# Minibinder mutations against UPF0125 protein GXP23_05470

The target was UPF0125 protein GXP23_05470, from Gammaproteobacteria.

Target sequence: MSDLSNYSSKDATTIHVEVIFALPDEQTVIEVELPGQATVDDAIRQSKIMEKYPEIDLEINKTGIFGKLTKRDTVLHPDDRVEIYRPLIADPKAIRKQRAKIRGKLKDY

Starting binder: SRREEGERILASHYKYQGNMIVELMKEDPSPENRAFLMAIYEFIREEARGNPYAEEVMAEILRQLQ

Predicted complex (target, then binder):
């Protein structure tokens, strides 16, 4: 009984992780069960969070674990929290204002 | 608790964005790049306003940018 409560219904060869996407008004957390050796990319795909947020594009949105930028092929550990980040510029007003100030600089980055 | 958890999740997100600003500033410390990155910092700080965990994160990021 104690062994079951510590692992719940999951297999000893599986891991439980969370996948997160945070907007100012809504912070989504999806729990995912994965095989050992699963990666950040596996967690994101299994979570189906991109069906909830079709605007997520993993070529644009960076990913990390506990606030630290992490590559999508990184192998997960149990209880990792996989985070999908919004780009630094997420407000259309901010983008227009910044584009007026920094047009040449954006071409350099 | 749900609100508090949401605020902590947002603070983690802003920590990532702030750390990116710090790293970009280290890569190019020119006054022009600093002005660009500080403008981004200020927009993030305004988005974080009202969240005590995120405000603490943004204050720490500001110290690193000074």
């Amino acid at each position: 009984m104690s062994d079951l409560s510590n692992y719940s219904s999951k297999d000893a060869t599986t891991i439980h992780v969370e996948v997160i996407f945070a907007l100012p008004d809504e912070q989504t957390v999806i729990e995912v069960e994965l095989p050992g050796q699963a990666t950040v990319d596996d967690a994101i795909r299994q979570s189906k969070i991109m069906e909830k947020y079709p605007e997520i594009d993993l070529e644009i949105n960076k990913t990390g674990i506990f606030g630290k930028l992490t590559k999508r092929d990184t192998v997960l550990h149990p209880d990792d929290r996989v985070e999908i980040y919004r780009p630094l510029i997420a407000d259309p007003k901010a983008i227009r204002k910044q584009r007026a100030k920094i047009r040449g600089k954006l071409k350099d980055y | 608790s749900r609100r508090e958890e949401g605020e902590r999740i947002l603070a983690s997100h802003y920590k990532y964005q702030g750390n990116m600003i710090v790293e970009l500033m280290k890569e190019d410390p020119s006054p022009e790049n600093r002005a660009f990155l500080m403008a981004i910092y200020e927009f993030i700080r305004e988005e974080a306003r009202g969240n005590p965990y995120a405000e603490e994160v943004m204050a720490e990021i500001l110290r690193q940018l000074q």

Every structure and binding outcome described here was predicted by computer, not measured.

Design 1. S12A replaced Ser12, in the binder's first helix, which hydrogen-bonded to the target's Glu83 and Gly67 backbone. The design ranked lower than its parent, the starting binder, and was dropped. Alanine only grazed this patch, and the missing hydroxyl probably explained the loss.

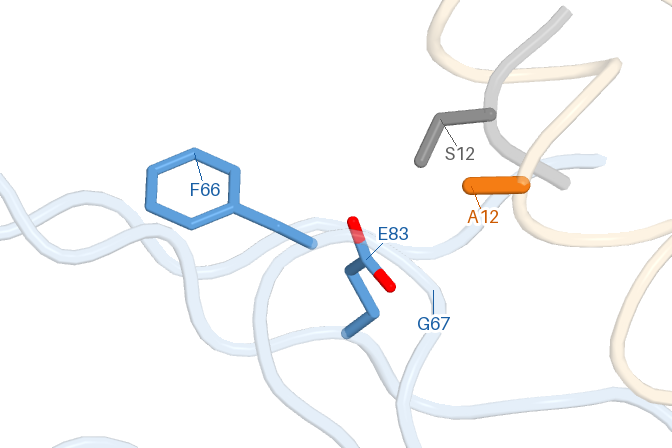
S12A beside target Phe66, Gly67 and Glu83, with the old side chain gray, the new one orange and target residues blue. Only one of the repeated predictions is pictured each time, with dashes for its possible hydrogen bonds; some don't hold up in repeat predictions, and the text doesn't count them.

Design 2. E5R and M20R changed the first helix, where Glu5 formed a salt bridge with target Arg81 and Met20 brushed Leu69 and Leu88. The modelled interaction got stronger, and this became the parent. Arg5 paired with target Glu18, despite the like charge of Arg81 nearby, while Arg20 lay against Leu88. Either could have supplied the gain.

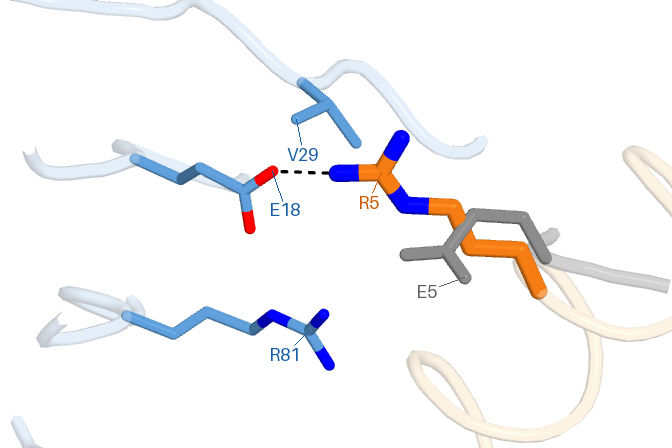
E5R with target Glu18, Val29 and Arg81.

Design 3. H13F altered first-helix His13, which rested on target Tyr85 and Arg86 and hydrogen-bonded to the latter. F36D replaced second-helix Phe36, which contacted target Ala90. The pair ranked lower. Phe13 reached toward target Ile20 and Ala22, and Asp36 paired with target Arg96, but His13's hydrogen bond and Ser12's original ones vanished. Extra packing apparently could not replace them.

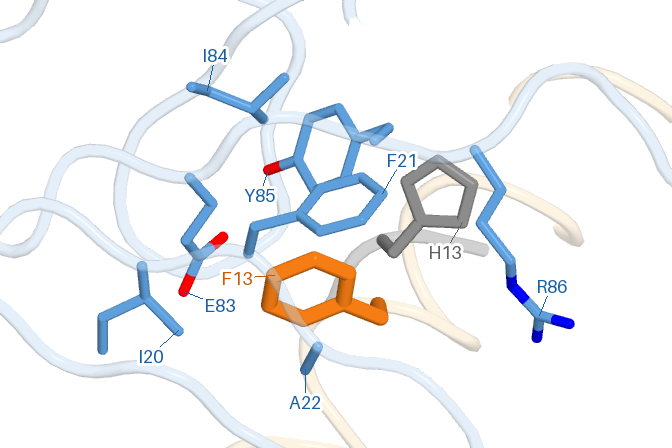
H13F with target Ile20, Ala22, Glu83, Tyr85 and Arg86.

Design 4. I21L changed first-helix Ile21, which sat against target Leu88, and F36H changed the ring beside target Ala90. The ranking was essentially unchanged, so the parent stayed. Leucine preserved the hydrophobic contact, while His36 only skimmed target Ile95 and Arg99, suggesting that Phe36 contributed little.

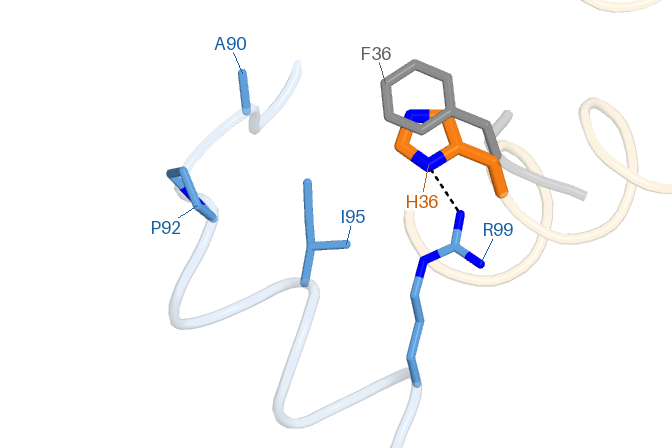
F36H with target Ala90, Pro92, Ile95 and Arg99.

Design 5. F36L and A39L placed leucines in the second helix, where Phe36 met target Ala90 and Ala39 had no stable contact. The modelled interaction held level, and neither was kept. Leu36 found target Pro92, seemingly an even trade, and Leu39 found no partner.

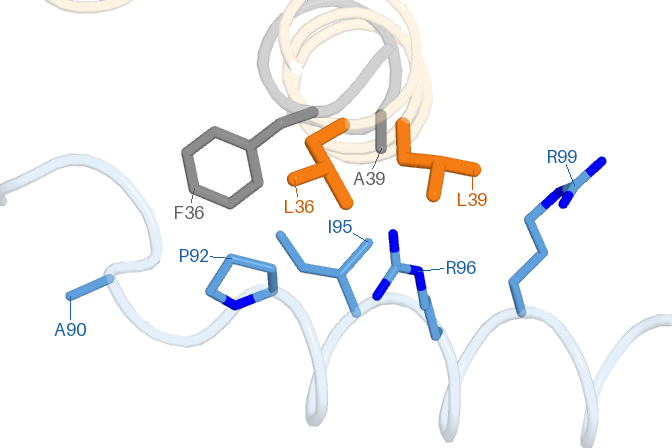
F36L and A39L with target Ala90, Pro92 and Ile95.

Design 6. Y16L replaced first-helix Tyr16, which nestled against target Lys62, Leu69 and Tyr85. This design ranked far lower. No reliable binding position emerged, suggesting that the smaller, branched leucine could not substitute for tyrosine's flat ring.

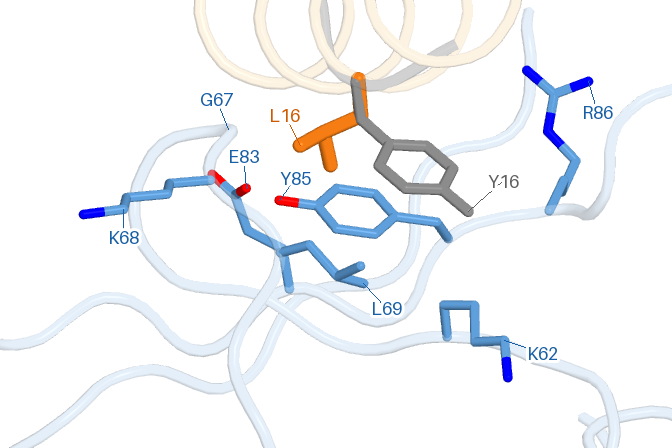
Y16L, laid onto the parent's pose, with target Lys62, Leu69 and Tyr85.

Design 7. R5T and H13L replaced the binder's partners for target Glu18 and for Tyr85 and Arg86, respectively. The modelled interaction became much weaker. The binder could not be placed with confidence. Losing the salt bridge, the hydrogen bond to Arg86, or both may have been responsible.

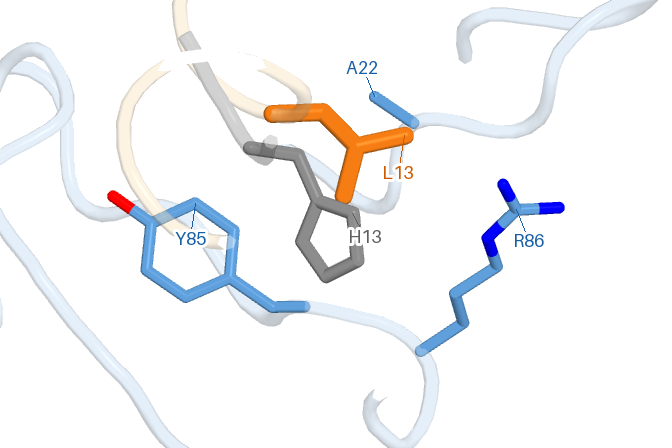
H13L with target Ala22, Tyr85 and Arg86.

Design 8. Y16W enlarged the ring against target Lys62, Leu69 and Tyr85. E47S shortened second-helix Glu47, which contacted target Pro24 and formed a salt bridge with Arg86. Together they ranked far lower. The binding position was again uncertain, so an oversized ring could not be distinguished from a missing charge as the cause.

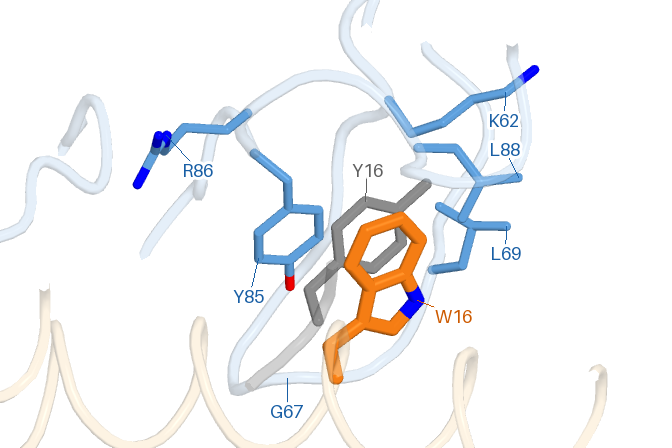
Y16W with target Lys62, Leu69, Tyr85 and Leu88.

Design 9. H13Q alone replaced the histidine that lay against target Tyr85 and hydrogen-bonded to Arg86. It ranked higher and became the parent. Glutamine kept the packing and bonded to the backbone of Arg86, which its flexible amide probably reached more easily. Elsewhere, binder Ile40 gained contact with target Leu88, and Ser12 released target Gly67.

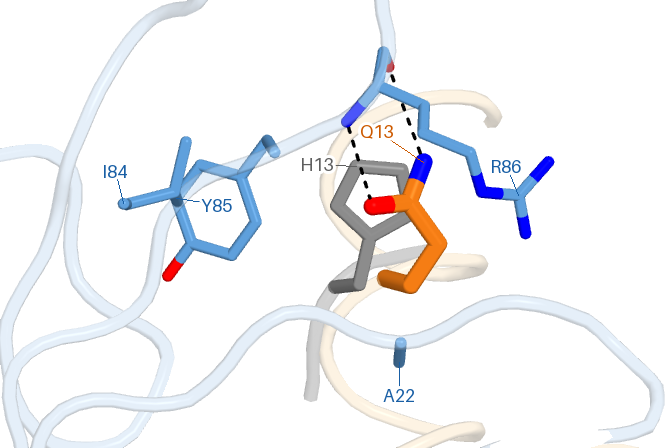
H13Q with target Ala22, Ile84, Tyr85 and Arg86.

Design 10. R20H replaced Arg20, which in this parent touched target Leu88 and formed a salt bridge with Asp91. F36W enlarged the ring beside target Ala90. The modelled interaction weakened. The binder shifted, and His20 kept only Leu88. Trp36 spread across target Ala90, Pro92 and Ile95, but perhaps could not offset the lost salt bridge.

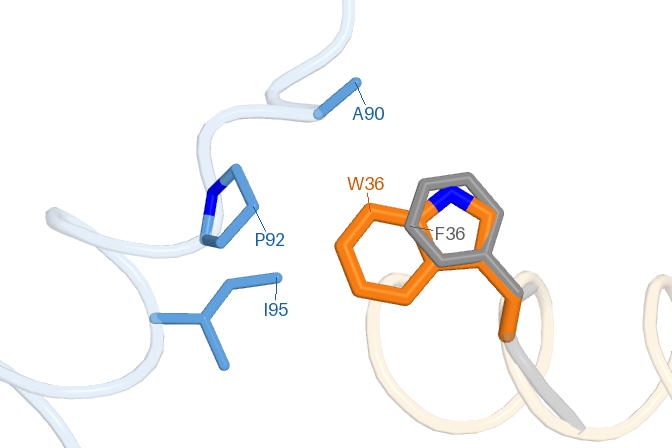
F36W, with the old binder laid onto the new pose, beside target Ala90, Pro92 and Ile95.

Design 11. Q13Y replaced the glutamine bonded to the target's Arg86 backbone, and I21K replaced the isoleucine against target Leu88. A far lower ranking followed. The binder moved, Tyr13 retained packing without the hydrogen bond, and Lys21 had no lasting contact. Both losses were plausible causes.

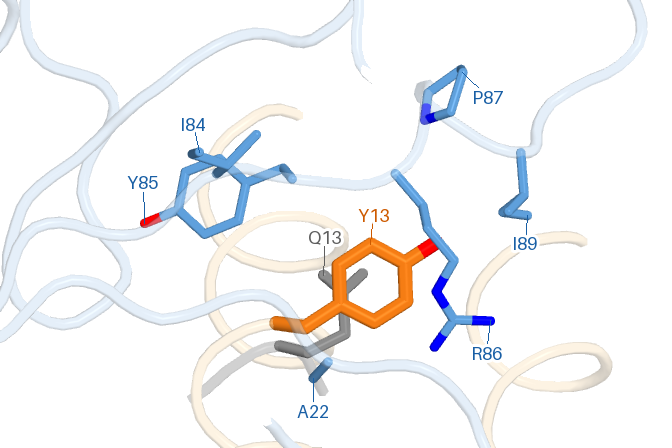
Q13Y with target Ala22, Tyr85, Arg86 and Pro87.

Design 12. L10V shortened first-helix Leu10, which rested on target Ala22 and Pro24. The design ranked lower. Valine only grazed Ala22 and Gln27, and was probably too short to fill this hydrophobic spot. Binder Gln17 also lost contact with target Leu88.

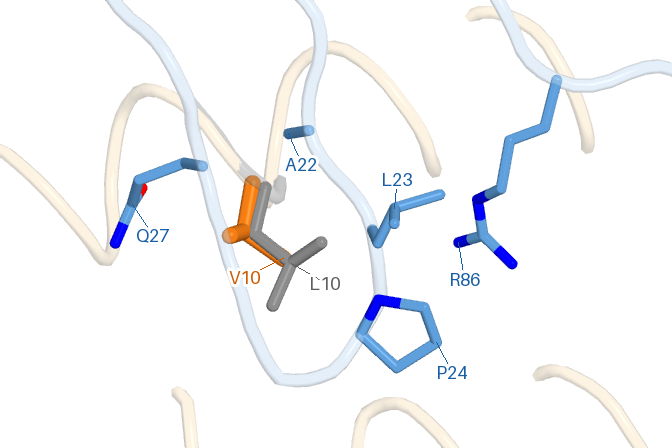
L10V with target Ala22, Pro24 and Gln27.

Design 13. E47Y changed Glu47, whose steady partner in this parent was target Pro24. The modelled interaction got much weaker. Tyrosine still met Pro24, but binder Leu10 lost both Ala22 and Pro24, as though the bulky ring had crowded it away.

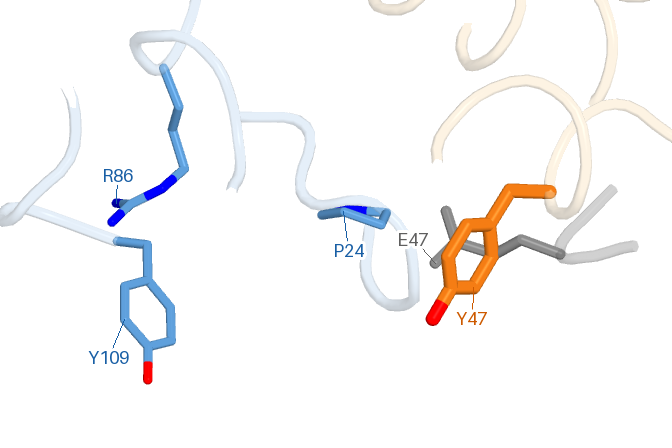
E47Y with target Pro24, Arg86 and Tyr109.

Design 14. R20Q neutralized the arginine contacting target Leu88 and Asp91, while E47R reversed the charge beside target Pro24. These ranked far lower. The binder shifted, Gln20 lost Asp91, Arg47 scarcely reached Pro24, and Leu10 again lost its partners. The missing salt bridge and repulsion from target Arg86 may both have contributed.

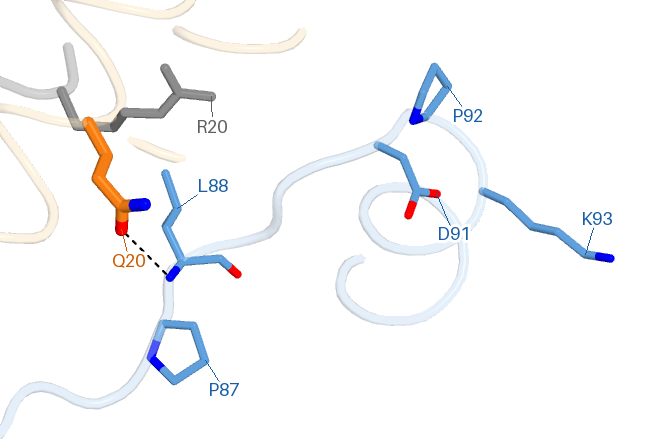
R20Q with target Leu88, Asp91 and Pro92.

Design 15. Y16W again enlarged the ring against target Lys62, Leu69 and Tyr85, now with F43V at a second-helix site lacking steady contact. The modelled interaction was much weaker. Trp16 kept its neighbors and added target Pro87, and Val43 reached target Ile102, so the new contacts did not explain the drop. Tryptophan, shared with design 8, was the likelier suspect.

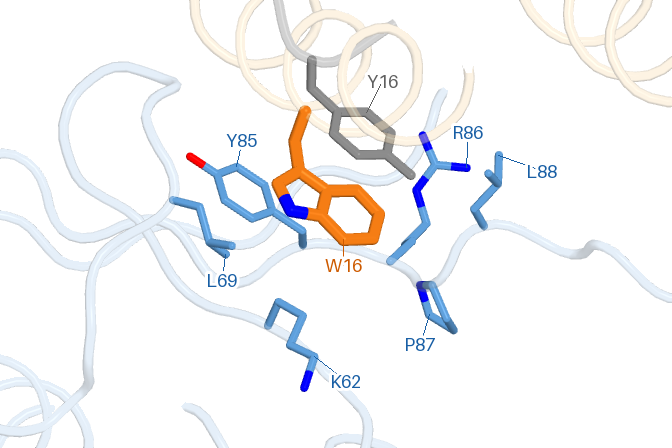
Y16W with target Lys62, Leu69, Tyr85 and Pro87.

Design 16. E47A trimmed the side chain touching target Pro24. The design ranked about level with the parent and was not adopted. Alanine made no stable contact, and binder Leu10 lost target Ala22. Glu47 thus seemed dispensable, pointing to Trp16 in design 8 and to tyrosine's bulk in design 13.

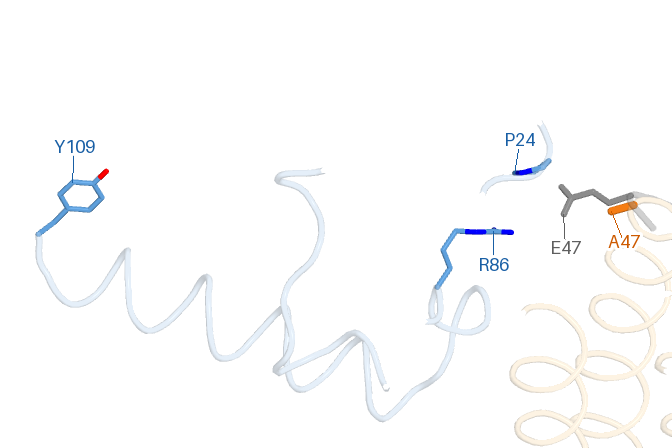
E47A with target Pro24, Arg86 and Tyr109.

Design 17. I21R and I40L changed isoleucines on the first and second helices that both contacted target Leu88, with Ile40 also touching Ile89. This combination ranked far lower. The binder shifted, Arg21 hydrogen-bonded to the Ile89 backbone, and Leu40 lost contact. That bond was probably poor compensation for the hydrophobic cover around Leu88.

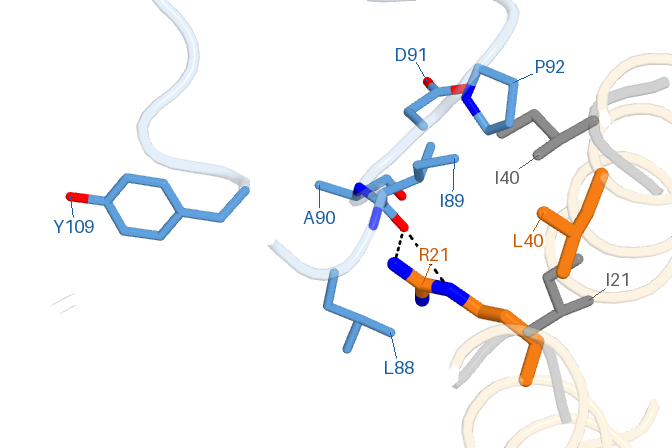
I21R and I40L with target Leu88, Ile89 and Ala90.

Design 18. G6R and Q17E changed the first helix, where Gly6 brushed target Gln27, and Gln17 touched target Leu88 and hydrogen-bonded to the Pro87 backbone. The modelled interaction strengthened, making this the parent. Arg6 bonded to the Gln27 backbone, while Glu17 kept Leu88 and formed a salt bridge with Arg86. Both may have helped, but neither was tested alone.

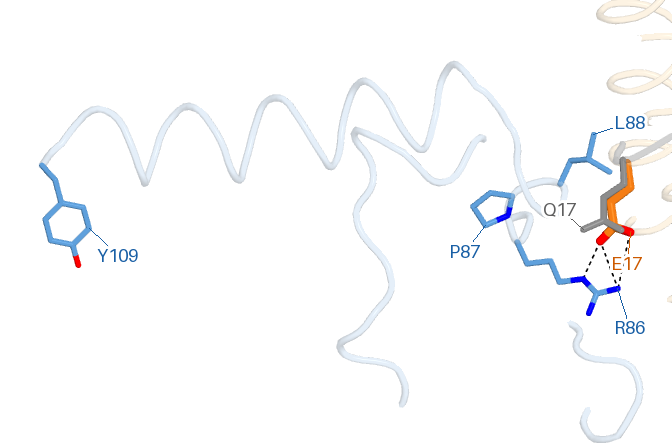
Q17E with target Arg86, Pro87 and Leu88.

Design 19. N19D changed first-helix Asn19, which had no steady target contact, and F36T replaced a ring now only skimming target Ala90. The result ranked lower. Neither new residue engaged the target, and although binder Leu10 exchanged Gln27 for Leu23, the contacts gave no clear explanation.

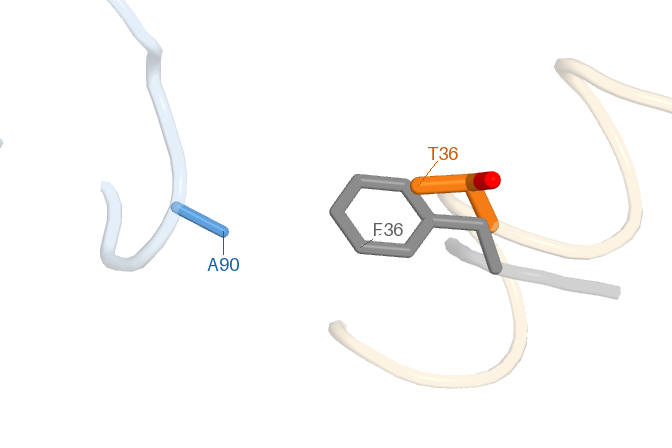
F36T with target Ala90.

Design 18 was the best overall, carrying E5R, G6R, H13Q, Q17E and M20R. It ranked far higher than the starting binder, with a confidently predicted interface.

Final binder: SRRERRERILASQYKYEGNRIVELMKEDPSPENRAFLMAIYEFIREEARGNPYAEEVMAEILRQLQ

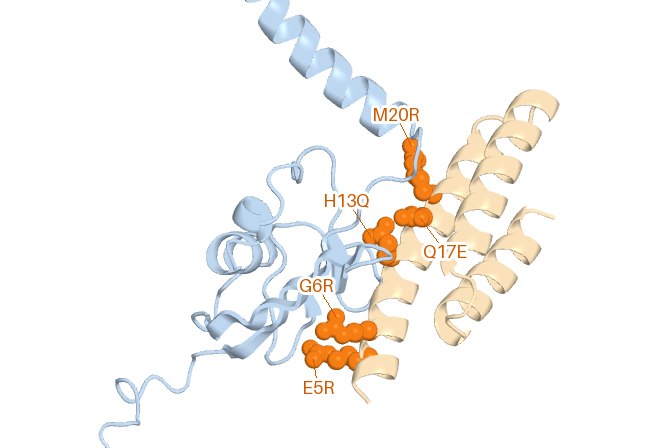
The final complex, with the target pale blue, the binder pale orange and side chains that differ from the start as orange spheres.

The predictions favored an interface carried mainly by the binder's first helix. Among its polar residues, the clearest evidence supported Gln13, bonding to the target's Arg86 backbone, and Ser12, whose hydroxyl bonded to target Glu83. Also favored, though introduced only in pairs, were Arg5 opposite target Glu18, Arg6 at the Gln27 backbone, Glu17 opposite Arg86 and Arg20 opposite Asp91.

For packing, the models preferred Tyr16 against target Lys62, Leu69 and Tyr85, and the full length of Leu10 against Ala22 and Pro24. Target Leu88 was best served by isoleucine or leucine at binder position 21, supported by Ile40. Binder position 36 tolerated histidine or leucine, and position 47 tolerated alanine.

The predictions argued against shrinking Leu10, removing Ser12's hydroxyl, replacing Tyr16 or putting a bulky ring at position 47. With less certainty, because other mutations came along, they also disfavored hydrophobic or larger aromatic residues at 13, loss of arginine at 20, and positive charge at 21 or 47.